# Reading a Nanobody Interface on a DeoR-Type Domain, One Mutant at a Time

The surface that this binder covers is a mixed one: a greasy patch, an acidic spot at one edge, and a run of lysines at the other. It belongs to the HTH deoR-type domain-containing protein from Patescibacteria group. Domains of this family typically bind DNA.

Target sequence: MLRVKKELEKETISPDTALQEHHQKIIDYIKEKGYITDKEYSKLTERAKPTRNLDFNKLIDFGIIEKIGKGKATYYKLKKST

The binder is a nanobody, numbered sequentially along the chain shown, not by an antibody scheme.

Starting binder sequence: EVQLVESGGGLVQAGGSLRLSCAASGSISFGNLSRWYRQAPGKQRELVASIFGNDLRKYVDSVKGRFTISRDNAENTLYLQMNSLKPEDTAVYYCWDPFASRSNSDYWGQGTQVTVSS

Folding the sequences together gives this model.
């Protein structure tokens, strides 16, 4: 019995081997909108919430974004140098 | 609005070196994620090098060991040191930073031409 398999669209390529497509989606969203929340990110990916949190934390560890606020008020922006 | 201005390109023989500079206007300091791209005639623009906010640096395989991305916070400048240049490095080089980038691709600067003769 054949199962219907949903095609995953993959862009191969990133010379940035430390960043993957889902990290770039976060960055691109923030460039366009100024910030991102986990709720907004959850609409851009099928990754589960614990994995989405790891995605944000990696970008924070790289110094690319920063976390603002607490709890439900949490959002992320591009890190700005002082 | 922040603008990026590339400079330092030129004509050089294979095996030579060039240092590219990218100056930013305004209060931008290349402090979260900065990149160099290049575009040869008739080809798509490709990512060459990245520097992250934690100073991690990444390169496309064809330039590893030859190119070094760096920044100078005091000068508010991004650099690309290019050594052991090859004819296939011939391209217009562009710098990139998310604060200077808009949501569309139209704000690329003029770039700086690098021409490597054999």
């Amino acid at each position: 019995m054949l199962r219907v398999k949903k095609e995953l669209e993959k862009e191969t390529i990133s010379p940035d081997t430390a960043l993957q497509e889902h990290h770039q989606k976060i960055i691109d969203y923030i460039k366009e909108k100024g910030y991102i929340t986990d709720k907004e990110y959850s609409k851009l990916t099928e990754r589960a919430k614990p994995t989405r949190n790891l995605d944000f934390n990696k970008l924070i560890d790289f110094g690319i974004i920063e976390k603002i606020g607490k709890g439900k008020a949490t959002y992320y922006k591009l890190k700005k140098s002082t | 609005e922040v603008q990026l201005v590339e400079s330092g390109g030129g004509l050089v023989q294979a095996g030579g070196s060039l240092r590219l500079s990218c100056a930013a206007s305004g209060s931008i300091s290349f402090g979260n994620l900065s990149r160099w791209y290049r575009q040869a005639p008739g080809k798509q623009r490709e990512l060459v090098a990245s520097i992250f906010g934690n100073d991690l640096r990444k390169y496309v395989d064809s330039v590893k060991g030859r190119f070094t991305i760096s920044r100078d916070n005091a000068e508010n400048t991004l650099y690309l040191q290019m050594n052991s240049l090859k004819p296939e490095d011939t391209a217009v080089y562009y710098c990139w930073d998310p604060f200077a980038s808009r949501s569309n691709s139209d704000y690329w600067g003029q770039g700086t031409q690098v021409t490597v003769s054999s």

The structures and effects described here are what a structure prediction model expects, and real binding may differ.

In the starting model, the binder's R35 forms a salt bridge with the target's D16, and S50 hydrogen-bonds to the same residue. The binder's F52 and L56 cover the target's F62, while F99 lies over L78, K79 and K80. The starting design is the first incumbent; each mutant is compared with the incumbent of its moment.

## 1. S29T, N54S and F99P

Three substitutions arrive together: S29→T, N54→S and F99→P. In the incumbent, S29 hydrogen-bonds to the target's S81, N54 pairs with F62 through the backbone and rests against it, and F99 covers L78, K79 and K80. Placed in the incumbent, the trio is predicted to shift binding unfavorably, so the incumbent stays. The model settles on no reliable placement for the mutant. Losing the aromatic ring at 99 may contribute, but the three changes cannot be separated.

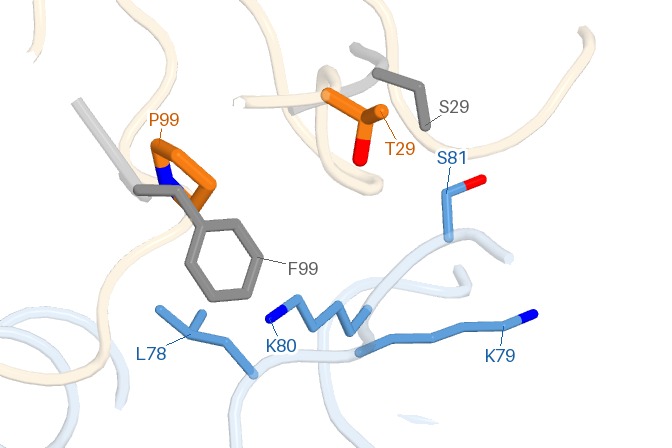
Close-up of F99→P and S29→T laid onto the earlier design's pose, with old side chains gray, new ones orange, and the target's L78, K79, K80 and S81 blue. Only one of the repeated predictions is pictured each time, with dashes for its possible hydrogen bonds; the description keeps to bonds found in a majority of the models.

## 2. G31D and S50P

This mutant combines G31→D and S50→P. G31 only grazes the target's G63 and S81, whereas S50 hydrogen-bonds to D16. The computed verdict is a worse binder, and the incumbent is kept. No dependable interface is modelled. A likely factor is that proline's side chain cannot replace serine's hydrogen bond to D16.

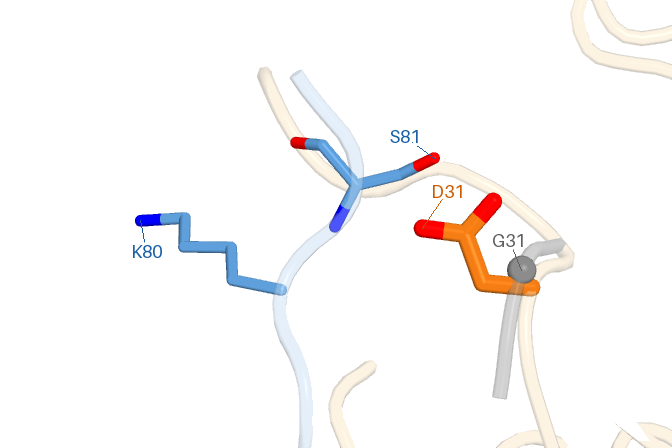
Close-up of G31→D laid onto the earlier design's pose, with the target's K80 and S81.

## 3. N32G, L56I and K58L

The substitutions are N32→G, L56→I and K58→L. N32 rests on the target's I64 and K79, and its side chain hydrogen-bonds to K79's backbone. L56 covers F62, and K58 lightly brushes D16 and A18. This form of the binder is predicted to grip the target more tightly, and it becomes the incumbent.

G32 now pairs with K79 backbone to backbone, I56 still covers F62, and L58 sits against T17 and A18. Elsewhere, F30 gains backbone hydrogen bonds with S81 and F52 reaches I64, while S29 loses its bond to S81. Greasy leucine probably suits A18 better than charged lysine did, though the gain belongs to the set.

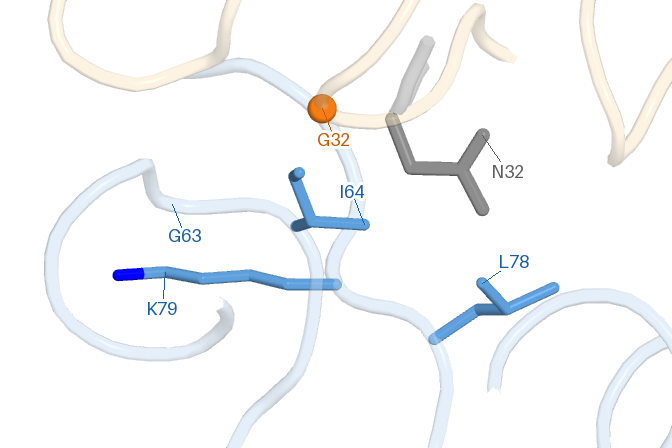
Close-up of N32→G beside the target's G63, I64, L78 and K79.

## 4. S29P and G31D

Here S29→P joins G31→D. Both old residues make only light contact: S29 with the target's K80, G31 with K79, K80 and S81. Placed in the incumbent, the pair is predicted to shift binding strongly against the target, and it is not carried forward. The model gives no trustworthy position for either new residue. An acidic side chain near two lysines should be welcome on charge alone, so the contacts do not explain the loss.

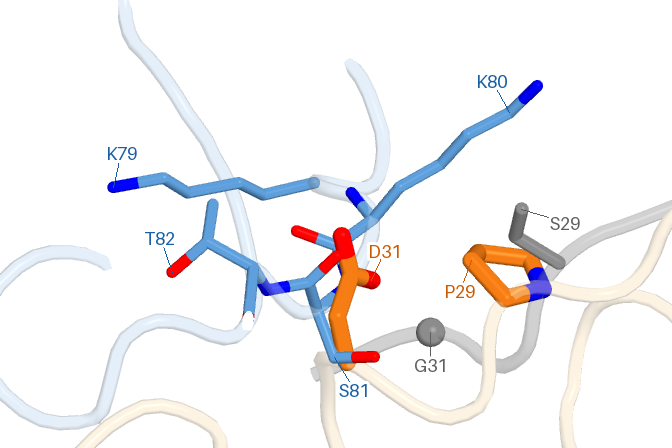
Close-up of G31→D and S29→P laid onto the earlier design's pose, with the target's K79, K80, S81 and T82.

## 5. G31T, S50K and F52I

The substitutions are G31→T, S50→K and F52→I. G31 skims the target's K79, K80 and S81, S50 hydrogen-bonds to D16, and F52 lies against L19, F62 and I64. The prediction is a much worse binder, so the incumbent stands. The mutant's interface is left unresolved. Lysine could in principle attract acidic D16, so charge does not account for the drop, and the cause stays open.

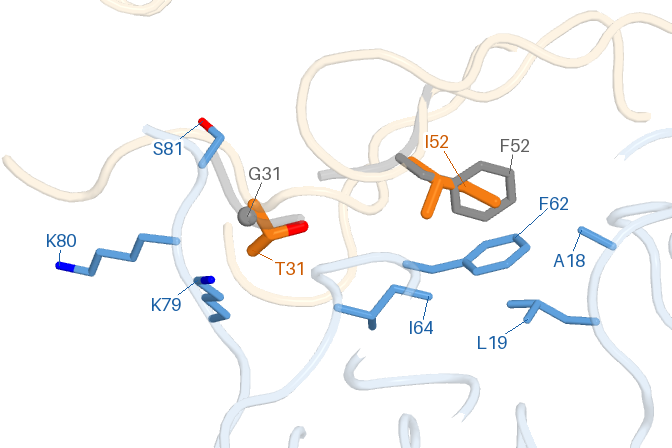
Close-up of F52→I and G31→T laid onto the earlier design's pose, with the target's A18, L19, F62, I64, K79, K80 and S81.

## 6. G31S and R102Q

This mutant carries G31→S and R102→Q. G31 makes its usual light contact with the target's K79, K80 and S81, and R102 lies against K31. The mutant is predicted to hold the target more tightly and becomes the incumbent. S31 touches the same three residues just as lightly, Q102 has no lasting contact, and the whole pose moves somewhat. Removing a positive charge from beside K31 may ease repulsion.

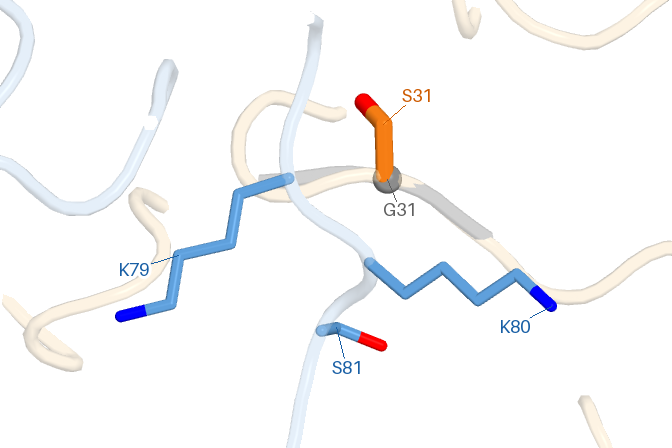
Close-up of G31→S beside the target's K79, K80 and S81.

## 7. S31G and F52I

S31→G restores the earlier glycine, and F52→I comes with it. S31 grazes the target's K79, K80 and S81; F52 covers A18, L19, F62 and I64. In the incumbent, the two are predicted to shift binding heavily in the wrong direction, and they are set aside. The modelled interface is unreliable. Isoleucine is smaller than phenylalanine but still greasy, and the contacts alone do not explain so large a fall.

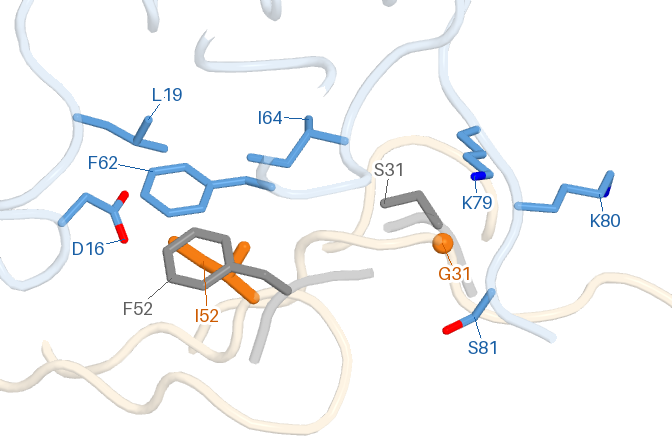
Close-up of F52→I and S31→G near the target's D16, L19, F62, I64, K79, K80 and S81.

## 8. S29V, S50E and Y59P

The substitutions are S29→V, S50→E and Y59→P. S29 barely meets the target's K80, S50 hydrogen-bonds to D16, and Y59 has no steady contact with the target. The model expects a far worse binder, and the incumbent remains. It finds no convincing arrangement for the mutant. Glutamate would set a negative charge near the acidic D16, a plausible source of repulsion.

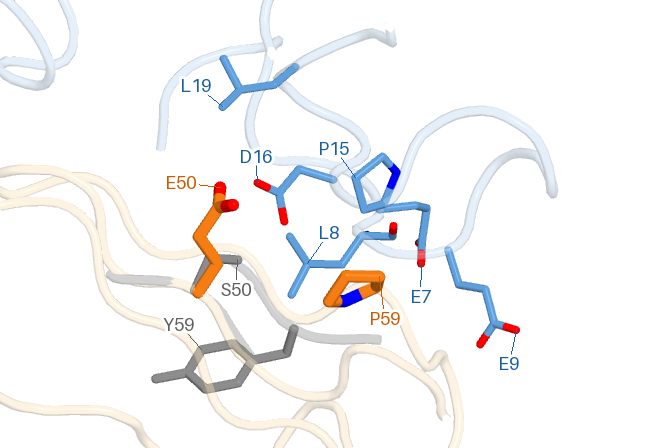
Close-up of S50→E and Y59→P laid onto the earlier design's pose, with the target's E7, L8, E9, P15, D16 and L19.

## 9. G53H, N54I and W96N

Now come G53→H, N54→I and W96→N. G53 and N54 both pair with the target's F62 backbone to backbone. N54 also rests on F62, and its side chain hydrogen-bonds to D61's backbone. W96 lightly touches Q24 and K31. This form is predicted to grip the target far less tightly, so it goes no further. Its placement is uncertain throughout. Isoleucine's side chain cannot make asparagine's hydrogen bond, which may be part of the loss.

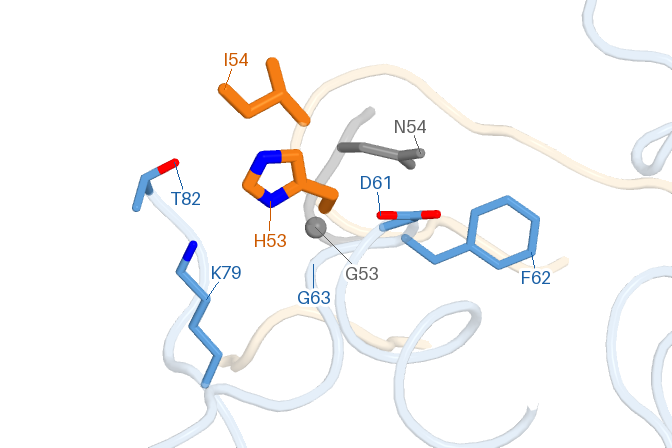
Close-up of G53→H and N54→I laid onto the earlier design's pose, with the target's D61, F62, G63, K79 and T82.

## 10. I28V, S31G and F52I

This mutant repeats S31→G and F52→I and adds I28→V. I28 has no steady contact with the target; S31 grazes K79, K80 and S81; F52 covers A18, L19, F62 and I64. In the incumbent, the three are predicted to shift binding strongly in the target's favor, and the mutant becomes the incumbent.

The pose moves. I52 keeps F62 and I64, G31 touches lightly as before, and V28 still misses the target. S29 now rests on K80, P98 reaches I27, and S101's backbone bonds to K31. In exchange, F30 loses one of its backbone bonds to S81, G53 its pairing with F62, and N54 its bond to D61. Only I28→V separates this mutant from the one in section 7, so it tips the prediction in this setting. Because residue 28 misses the target, its influence is presumably indirect.

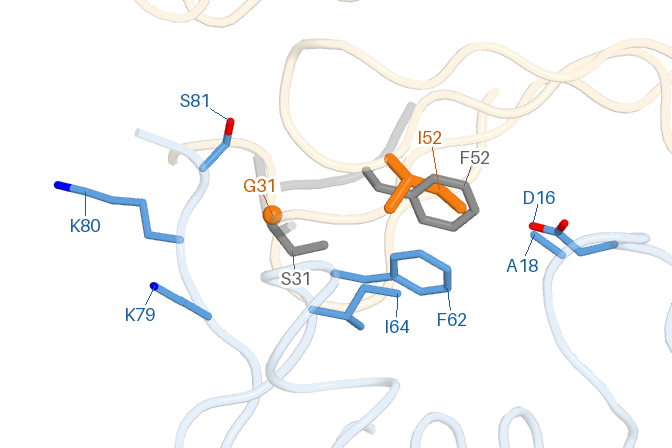
Close-up of F52→I and S31→G beside the target's D16, A18, F62, I64, K79, K80 and S81.

## 11. S50G, F99Y and Y107D

The substitutions are S50→G, F99→Y and Y107→D. S50 bonds to the target's D16, F99 covers L78, K79 and K80, and Y107 hydrogen-bonds to D28 while resting on K31. By prediction, this is a much worse binder, and the incumbent holds. No firm contacts emerge. Aspartate at 107 would bring a negative charge near acidic D28, which may hurt.

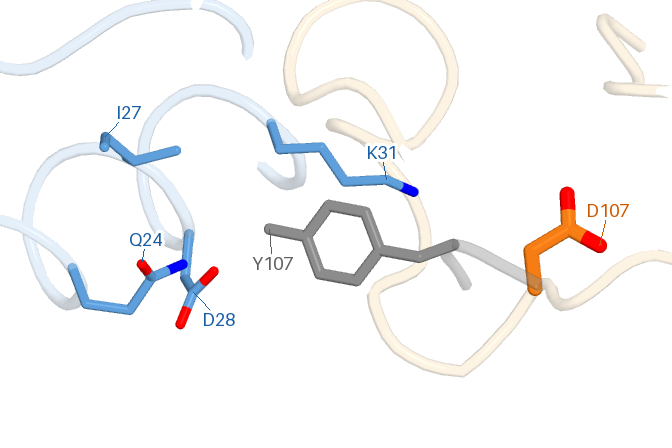
Close-up of Y107→D laid onto the earlier design's pose, with the target's Q24, I27, D28 and K31.

## 12. F30M, L58Y and D106S

Here F30→M, L58→Y and D106→S are combined. F30 pairs with the target's S81 through the backbone, L58 sits on A18, and D106's backbone bonds to K31. The mutant is predicted to grip the target far less tightly and is dropped. The model cannot place it with confidence. Tyrosine is bulkier and more polar than leucine, perhaps a poorer match for small A18.

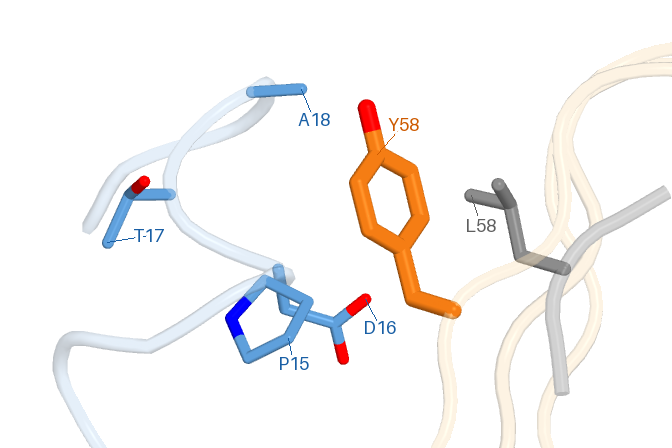
Close-up of L58→Y near the target's P15, D16, T17 and A18.

## 13. L33Y, R35K and S105F

The substitutions are L33→Y, R35→K and S105→F. L33 nestles against the target's L19 and I64, R35 holds D16 by a salt bridge and hydrogen-bonds to Q24, and S105 just touches K31. In the incumbent, they are predicted to shift binding sharply away from the target, and the incumbent stays. Their contacts remain undefined. Lysine keeps arginine's charge, so the larger, more polar tyrosine beside L19 and I64 may matter more.

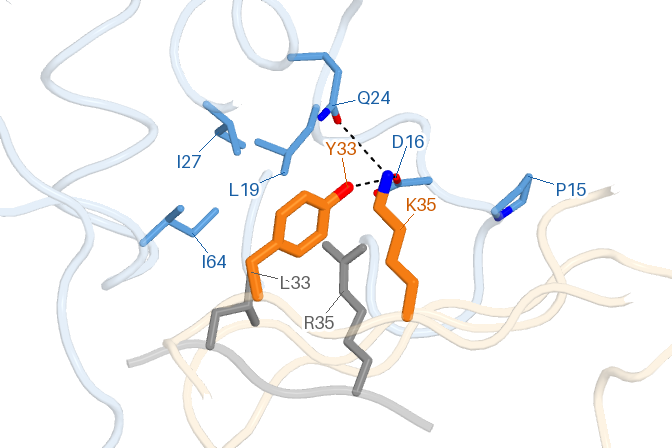
Close-up of L33→Y and R35→K near the target's P15, D16, L19, Q24, I27 and I64.

## 14. I52Y, F99P and Q102R

This mutant has I52→Y, F99→P and Q102→R. I52 covers the target's F62 and I64, F99 spans L78, K79 and K80, and Q102 now rests on K31 and L78. The computed result is a far worse binder, so nothing is carried forward. The interface is not modelled reliably. Arginine at 102 would return a positive charge to K31's neighborhood, one possible penalty among three changes.

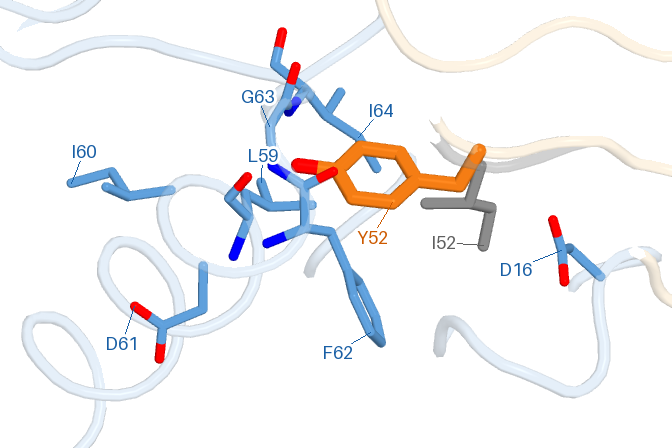
Close-up of I52→Y laid onto the earlier design's pose, with the target's D16, L59, I60, D61, F62, G63 and I64.

## 15. G31I, F99P and N104G

The set is G31→I, F99→P and N104→G. G31 skims the target's K79, K80 and S81, F99 covers L78, K79 and K80, and N104's backbone bonds to K31. This form is predicted to hold the target much less tightly, and the incumbent is retained. Again the binding pose is unsettled. Proline at 99 lacks the aromatic surface that covers L78, a reasonable suspect though not an isolated one.

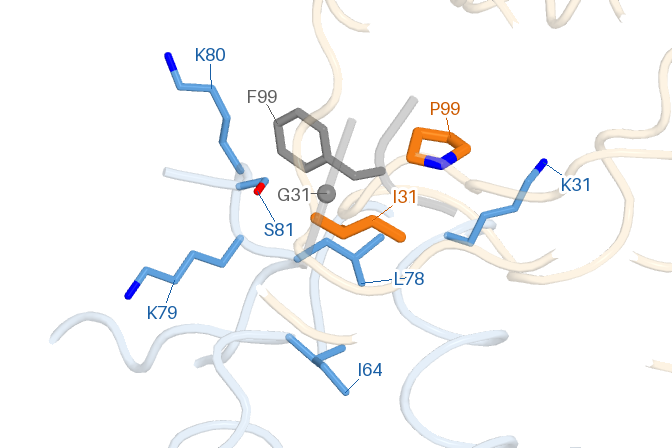
Close-up of F99→P and G31→I laid onto the earlier design's pose, with the target's K31, I64, L78, K79, K80 and S81.

## 16. S101E and Q102R

Two neighbors change: S101→E and Q102→R. S101's backbone bonds to the target's K31, and Q102 rests on K31 and L78. In the incumbent, the pair is predicted to shift binding strongly in an unfavorable direction, so it is rejected. This time the contacts are visible. E101 forms a salt bridge with K31, but R102 hardly touches it. The pose moves; I52 gains L19, while L47 loses D16 and the backbones of N104 and D106 lose K31. One new salt bridge probably does not repay those losses.

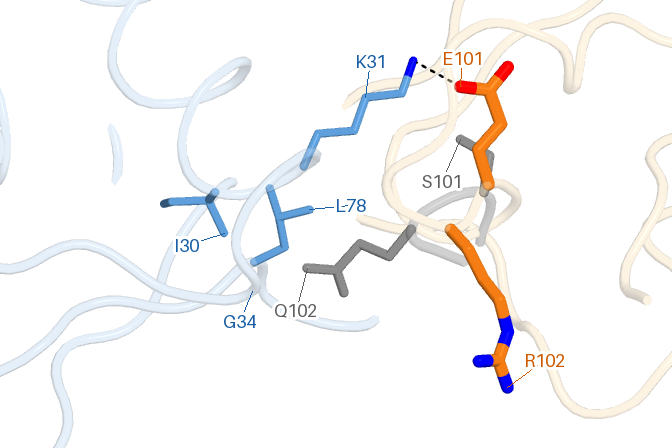
Close-up of Q102→R and S101→E beside the target's I30, K31, G34 and L78.

## 17. F30H, I56F and F99V

The substitutions are F30→H, I56→F and F99→V. F30 pairs with the target's S81 through the backbone, I56 covers F62, and F99 lies over L78, K79 and K80. The model predicts a far worse binder, and the incumbent is unchanged. No clear interface forms. Valine is greasy but smaller than phenylalanine and has no ring, so it may cover L78 and the lysines poorly.

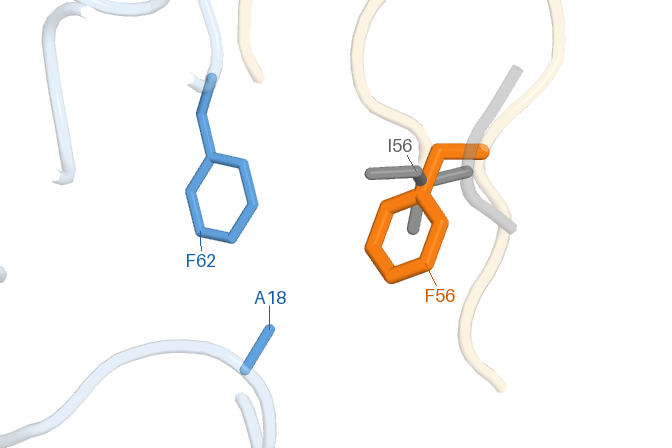
Close-up of I56→F laid onto the earlier design's pose, with the target's A18 and F62.

## The best design and what this target wants

The overall best is the mutant from section 10, predicted to be far better than the starting design. It differs from the start by I28→V, N32→G, F52→I, L56→I, K58→L and R102→Q.

Final binder sequence: EVQLVESGGGLVQAGGSLRLSCAASGSVSFGGLSRWYRQAPGKQRELVASIIGNDIRLYVDSVKGRFTISRDNAENTLYLQMNSLKPEDTAVYYCWDPFASQSNSDYWGQGTQVTVSS

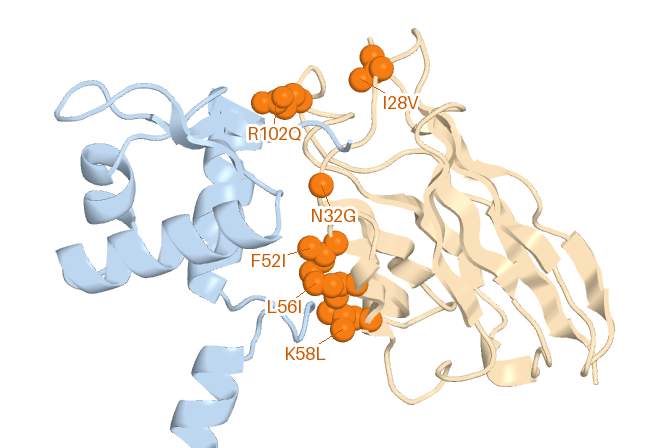
The whole final complex, with the target pale blue, the binder pale orange, and the side chains that differ from the start as orange spheres.

At the acidic edge, the predictions favor keeping arginine at 35 and serine at 50, both of which engage the target's D16. Every mutant that replaces S50, whether with proline, lysine, glutamate or glycine, fares worse, though always alongside other changes.

In the greasy center, the target's L19, F62 and I64 want compact hydrophobic side chains: leucine at 33, and isoleucine at 52 and 56. Leucine at 58 suits A18. Isoleucine at 52 carries a warning, since it does well only in the mutant that also has valine at 28. A residue that never touches the target can still matter.

Along the lysine edge, phenylalanine at 99 covers L78, K79 and K80. Proline, tyrosine and valine there all appear in weaker mutants, never alone. Near K31, neutral glutamine at 102 looks safer than arginine, and tyrosine at 107 safer than aspartate, which would face D28.

Finally, protect the backbone hydrogen bonds: F30 with S81, G32 with K79, and S101, N104 and D106 with K31. At 31, glycine and serine both appear in improved designs, while aspartate, threonine and isoleucine appear only in weaker ones. The predictions favor small, compatible changes here over new charges, even when a new charge finds a partner.